Researcher: The target is a 4'-phosphopantetheinyl transferase superfamily protein from Streptomyces.

Target sequence: MDITEYLRCSVPAAVHSAGVDLVDLRRWDLAVTRTGGAVLRRAFSASERAAARCAADGELTPARILGHAFGIKESVVKALGGLPPGSAYADIDVGTGPPEQDGGGRQVHLRGELARWAARHGVTLTGGTRELADDMAVAWVVAAPTITPAGPR

Starting minibinder sequence: SESMEKGGFKVSIDKKEKKIRIEDENGNSLIFYFSPSKKDLRALLEFLKGNKNISELAEKLIKKEFKL

Modeller: Every structure and outcome here reflects a computed prediction of the interface, not a laboratory measurement.

Researcher: What does Leu30→Lys, in the binder's fourth strand, do?

Modeller: Predicted binding is greatly reduced. Leu30 rests against target Ile3, His16, Ala18 and Val142, whereas the lysine candidate cannot be placed reliably. A charge probably costs too much to bury in this mostly nonpolar patch. The starting sequence remains the working design.

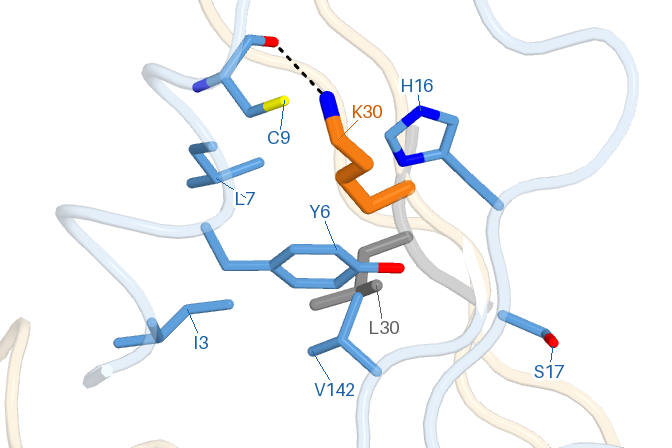
Leu30→Lys near target Ile3, His16 and Val142, with the old side chain gray, the new one orange and target residues blue. Here and below, any dashes link polar atoms that lie close in one sampled model; the discussion ignores those that don't recur across predictions.

Researcher: What about Phe9→Thr, in the second strand?

Modeller: Predicted binding is essentially unchanged. Phe9 lies against target Thr4 and Leu7, while threonine finds no lasting partner. Binder Lys39 also loses target Leu22, but hydrogen bonds appear from binder Asn51 to target Thr4 and from the backbone of binder Phe47 to target Arg130. These shifts may cancel out, or the ring may matter little. The mutation is not kept.

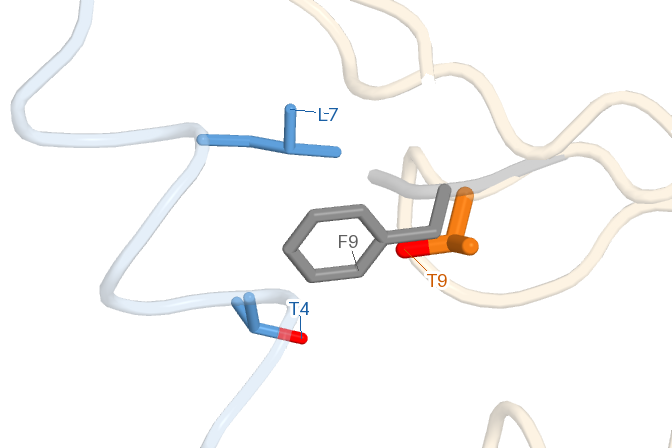
Phe9→Thr beside target Thr4 and Leu7.

Researcher: How does Ala43→Met, in the binder's first helix, fare?

Modeller: It is strongly disfavored by the calculation. Ala43 sits against Val20, Asp21 and Leu22 on a target strand, and with methionine no dependable binding mode emerges. The helix seems to approach too closely for a long side chain, so alanine stays.

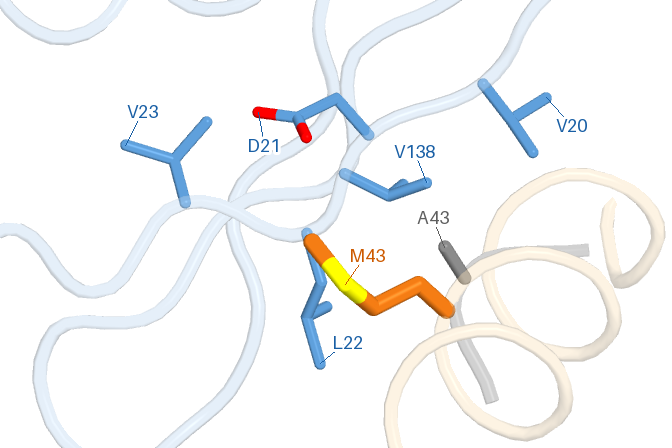
Ala43→Met laid onto the earlier design's pose, with target Val20, Asp21 and Leu22.

Researcher: And Tyr33→Pro, in the loop after the fourth strand?

Modeller: Predicted binding is improved, and this becomes the working design. Tyrosine only grazes target Ser17 and Ala18; proline brushes those plus Lys78 and Ala79. Such light contacts hardly explain the gain. Proline restricts the backbone, so it may steady the end of the binder strand that pairs with the target.

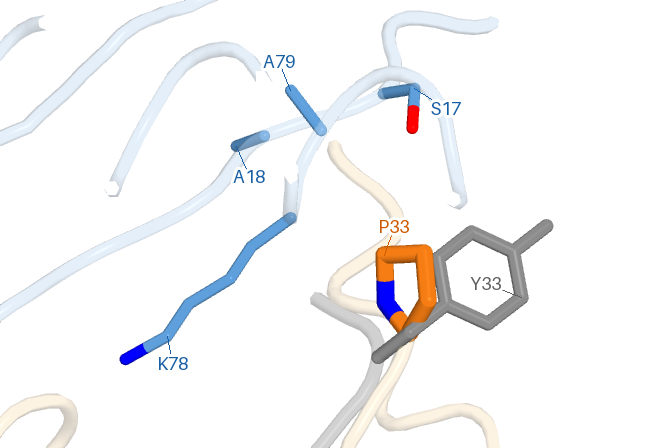
Tyr33→Pro with target Ser17, Ala18, Lys78 and Ala79.

Researcher: What happens with Leu30→Ser in the strand, Phe47→Met in the helix and Asn51→Leu in the following loop?

Modeller: This candidate is a much poorer predicted binder and is dropped. In the working design, Leu30 meets target His16, Ala18 and Val142, Phe47 meets target Met1, Ile3, Val20 and Trp140, and Asn51 skims target Asp2, Ile3 and Thr4. After the mutations, the binder's placement is uncertain. Disturbing two hydrophobic anchors is a plausible cause, but no single mutation can be blamed.

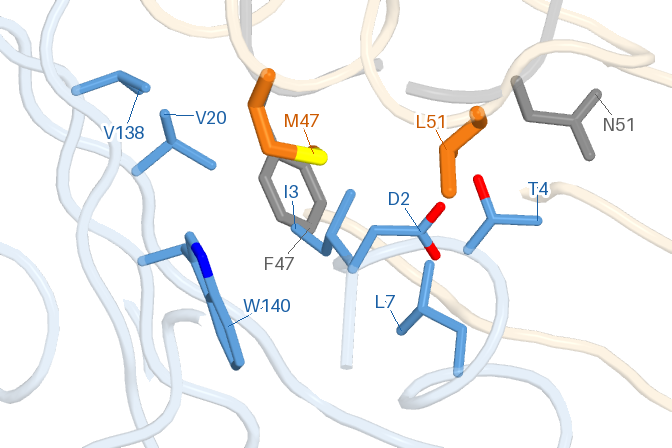
Phe47→Met and Asn51→Leu near target Asp2, Ile3, Val20 and Trp140.

Researcher: What does the calculation make of Ala43→Leu?

Modeller: It is far inferior by the score and is not carried forward. Alanine's fit against target Val20, Asp21 and Leu22 gives way to a complex with no trustworthy arrangement. Leucine is nonpolar like alanine, which points to bulk as the likely problem.

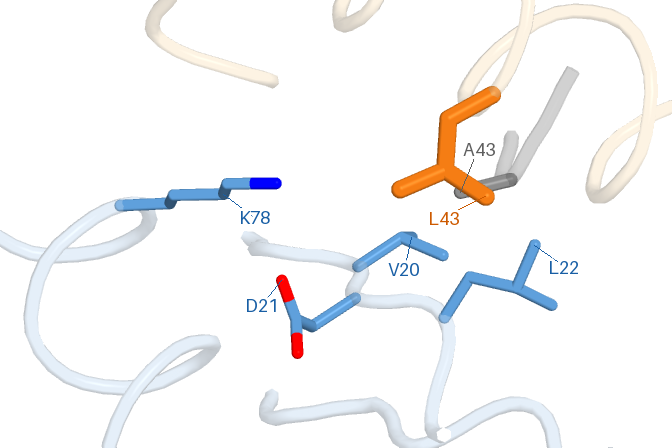
Ala43→Leu with target Val20, Asp21, Leu22 and Lys78.

Researcher: How about Phe32→Asp, in the fourth strand?

Modeller: Predicted binding is sharply reduced, so Phe32 stays. Its ring covers target Ala18 and Val20, and the aspartate candidate has no well-defined position on the target. A short, charged side chain presumably cannot replace that hydrophobic cover, and would pay a price for shedding its water.

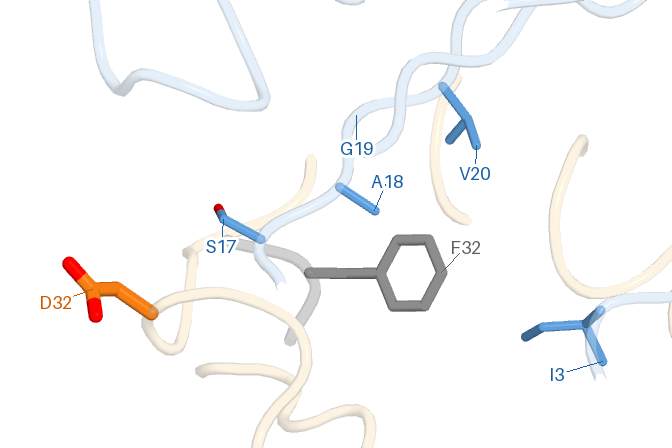
Phe32→Asp overlaid on the earlier design's pose, near target Ala18, Gly19 and Val20.

Researcher: What is the outcome for Ala43→Glu?

Modeller: The calculation heavily disfavors it, and the working design stands. No reliable interface replaces the one where alanine meets target Val20, Asp21 and Leu22. Repulsion from target Asp21 could contribute, but uncharged methionine and leucine also fare badly, so size is the simpler inference.

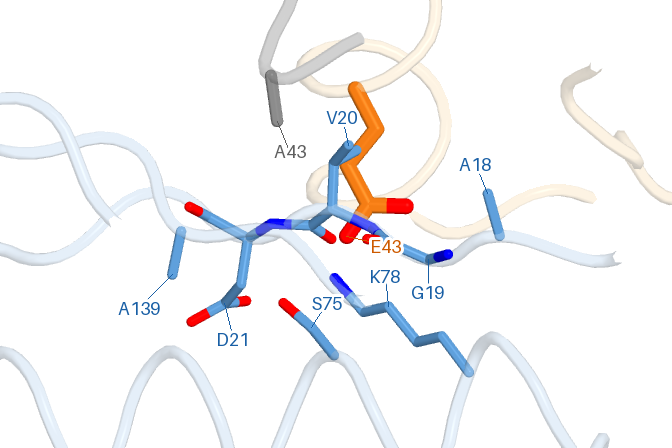
Ala43→Glu placed on the earlier design's pose, with target Val20, Asp21 and Lys78.

Researcher: And Glu46→Tyr, a turn further along the helix?

Modeller: That gives a poorer predicted binder, and it is not kept. Both residues lean on target Leu132 and Val138 and hydrogen-bond through their backbone to target Arg130. Tyrosine even adds target Leu22, so the contacts do not explain the decline. Glutamate's negative charge may suit the neighborhood of that arginine better than extra packing does.

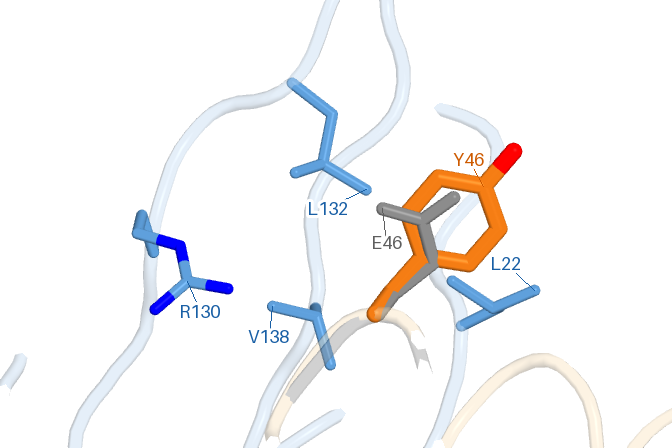
Glu46→Tyr among target Leu22, Arg130, Leu132 and Val138.

Researcher: What comes of Ser35→Leu, in the loop before the helix?

Modeller: It is superior by the score, so Leu35 joins Pro33 in the working design. Neither serine nor leucine touches the target consistently, leaving the gain unexplained by contacts. An effect on the binder's own loop shape is possible.

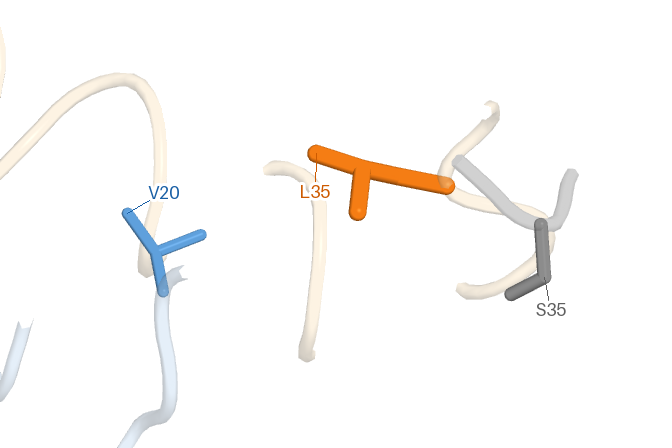
Ser35→Leu shown with target Val20.

Researcher: How does Phe47→Glu, in the helix, compare?

Modeller: Predicted binding is greatly reduced, and Phe47 is retained. In the working design its ring nestles among target Ile3, Tyr6, Val20 and Trp140; with glutamate, the prediction settles on no clear complex. That cluster of aliphatic and aromatic side chains probably offers a buried carboxylate little compensation.

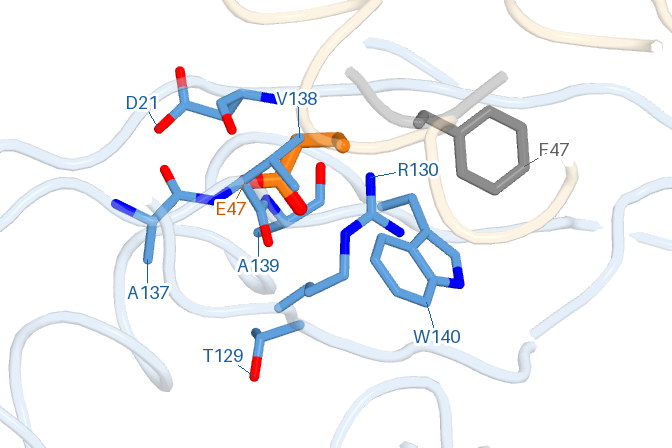
Phe47→Glu laid onto the earlier design's pose, near target Arg130, Val138 and Trp140.

Researcher: What if Phe32→Tyr, Glu46→Lys and Phe47→Tyr come together?

Modeller: The combination is far inferior by the score and is set aside. Before it, Phe32 covers target Ala18 and Val20, Glu46 lies by target Arg130, Leu132 and Val138, and Phe47 fills the cluster around target Trp140. Afterward, the docking is too uncertain to assign contacts. Buried hydroxyls or a positive charge near the arginine could each be costly, but their effects cannot be separated.

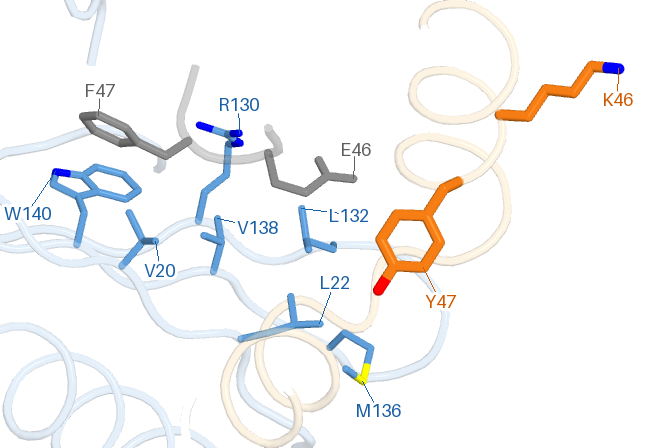
Phe47→Tyr and Glu46→Lys on the earlier design's pose, with target Val20, Arg130, Leu132 and Trp140.

Researcher: What does Ala43→Ile give?

Modeller: A much poorer predicted binder, so alanine remains. Isoleucine still reaches target Val20, Asp21 and Leu22, but other contacts shift. Binder Leu30 trades target Ala18 for Leu7, binder Lys39 loses target Leu22, and binder Asp40 no longer sits near the like charge of target Asp21. The branched side chain may wedge the helix outward and disturb the wider fit.

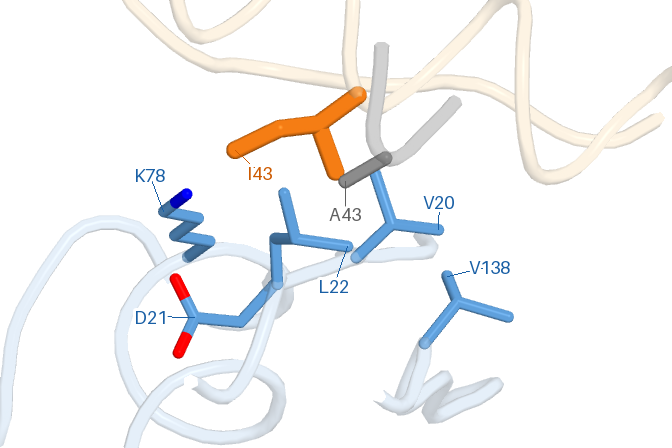
Ala43→Ile beside target Val20, Asp21 and Leu22.

Researcher: And Ala43→Met, now with Pro33 and Leu35 in the binder?

Modeller: It is again strongly disfavored by the calculation and discarded. Where alanine tucks against target Val20, Asp21 and Leu22, methionine leaves the binder without a convincing placement. The loop mutations apparently create no extra room.

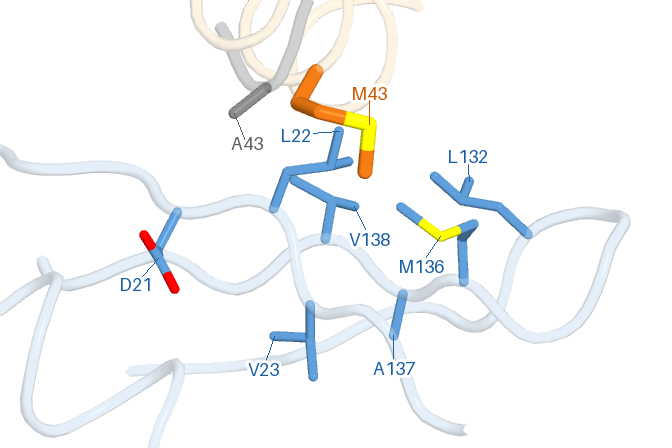
Ala43→Met overlaid on the earlier design's pose, near target Asp21, Leu22 and Val138.

Researcher: How does Leu30→Asn turn out?

Modeller: Predicted binding is much reduced, so leucine stays. It contacts target Ile3, His16, Ala18 and Val142, while asparagine only skims His16 and Val142. Binder Phe9 also loses target Thr4, and binder Asn28 loses its packing and hydrogen bond with target Leu7, although binder Leu44 gains target Val20. Since asparagine is neutral and close to leucine in size, this and the lysine result suggest that the position needs hydrophobic character.

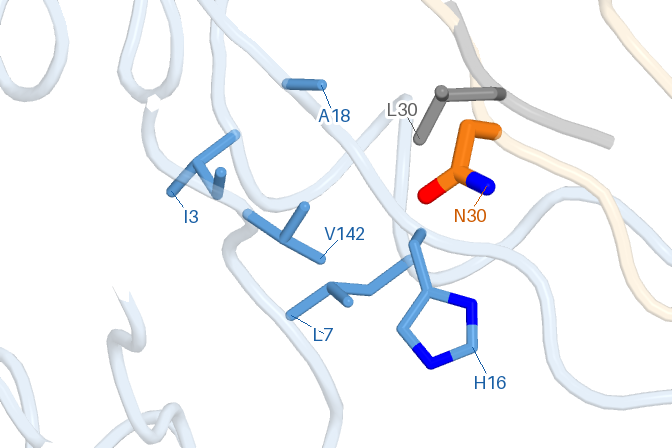
Leu30→Asn with target Ile3, Leu7, His16, Ala18 and Val142.

Researcher: What about Phe9→Tyr and Ser29→Ala in the strands, with Leu48→Phe in the helix?

Modeller: This candidate is favored by the calculation and becomes the working design. Tyr9 hydrogen-bonds to target Asp2, replacing phenylalanine's packing against target Thr4 and Leu7. Ala29 keeps the backbone pairing with target Ala14 and His16, gives up a further hydrogen bond to that histidine, and gains contact with target Val15. Phe48 rests on target Ile3, as leucine does.

Elsewhere, binder Asn28 gains target Ala13 but loses its hydrogen bond to the backbone of target Leu7, binder Leu44 gains target Val20, and binder Leu30 loses target Ala18. The new polar contact or the added nonpolar packing may help, but no mutation can be credited alone.

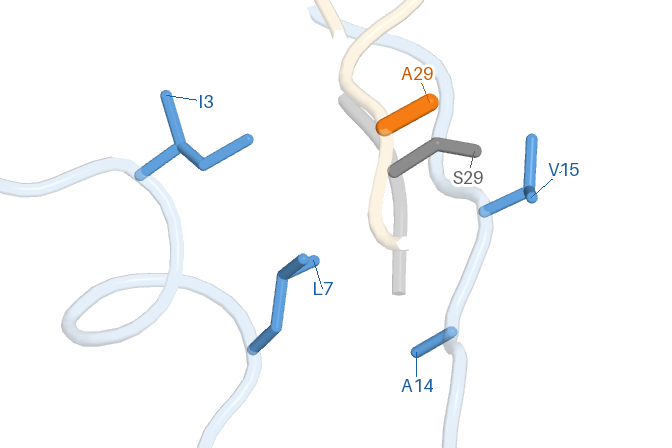
Ser29→Ala near target Ile3, Leu7, Ala14 and Val15.

Researcher: Which design is best overall?

Modeller: The one carrying Phe9→Tyr, Ser29→Ala, Tyr33→Pro, Ser35→Leu and Leu48→Phe. It is a far better predicted binder than the start, and its interface is modelled with confidence.

Final sequence: SESMEKGGYKVSIDKKEKKIRIEDENGNALIFPFLPSKKDLRALLEFFKGNKNISELAEKLIKKEFKL

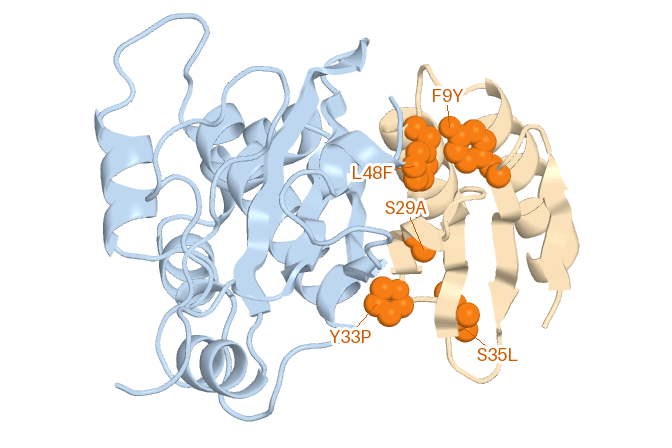
The whole final complex, with the target pale blue, the binder pale orange and side chains that differ from the start as orange spheres.

Researcher: What does this target want from a binder?

Modeller: The predictions favor a strand that pairs with the target's own, alongside a closely seated helix. Binder positions 29 and 31 supply the backbone hydrogen bonds to target Ala14, His16 and Ala18. Hydrophobic side chains appear to carry the packing around them: in the final design, Leu30 against target Ile3 and His16, Phe32 over target Ala18 and Gly19, and Phe47 among target Tyr6, Val20 and Trp140.

On the helix, small alanine at position 43 is preferred to every replacement tried. Glutamate is preferred to tyrosine at 46, and in the final model it forms a salt bridge with target Arg130, as binder Asp40 does with target Lys78. The predictions also favor Pro33 and Leu35 in the binder's connecting loop, and Tyr9, Ala29 and Phe48 as a group. They argue against polar or charged side chains at 30, acidic ones at 32 and 47, and added bulk at 43.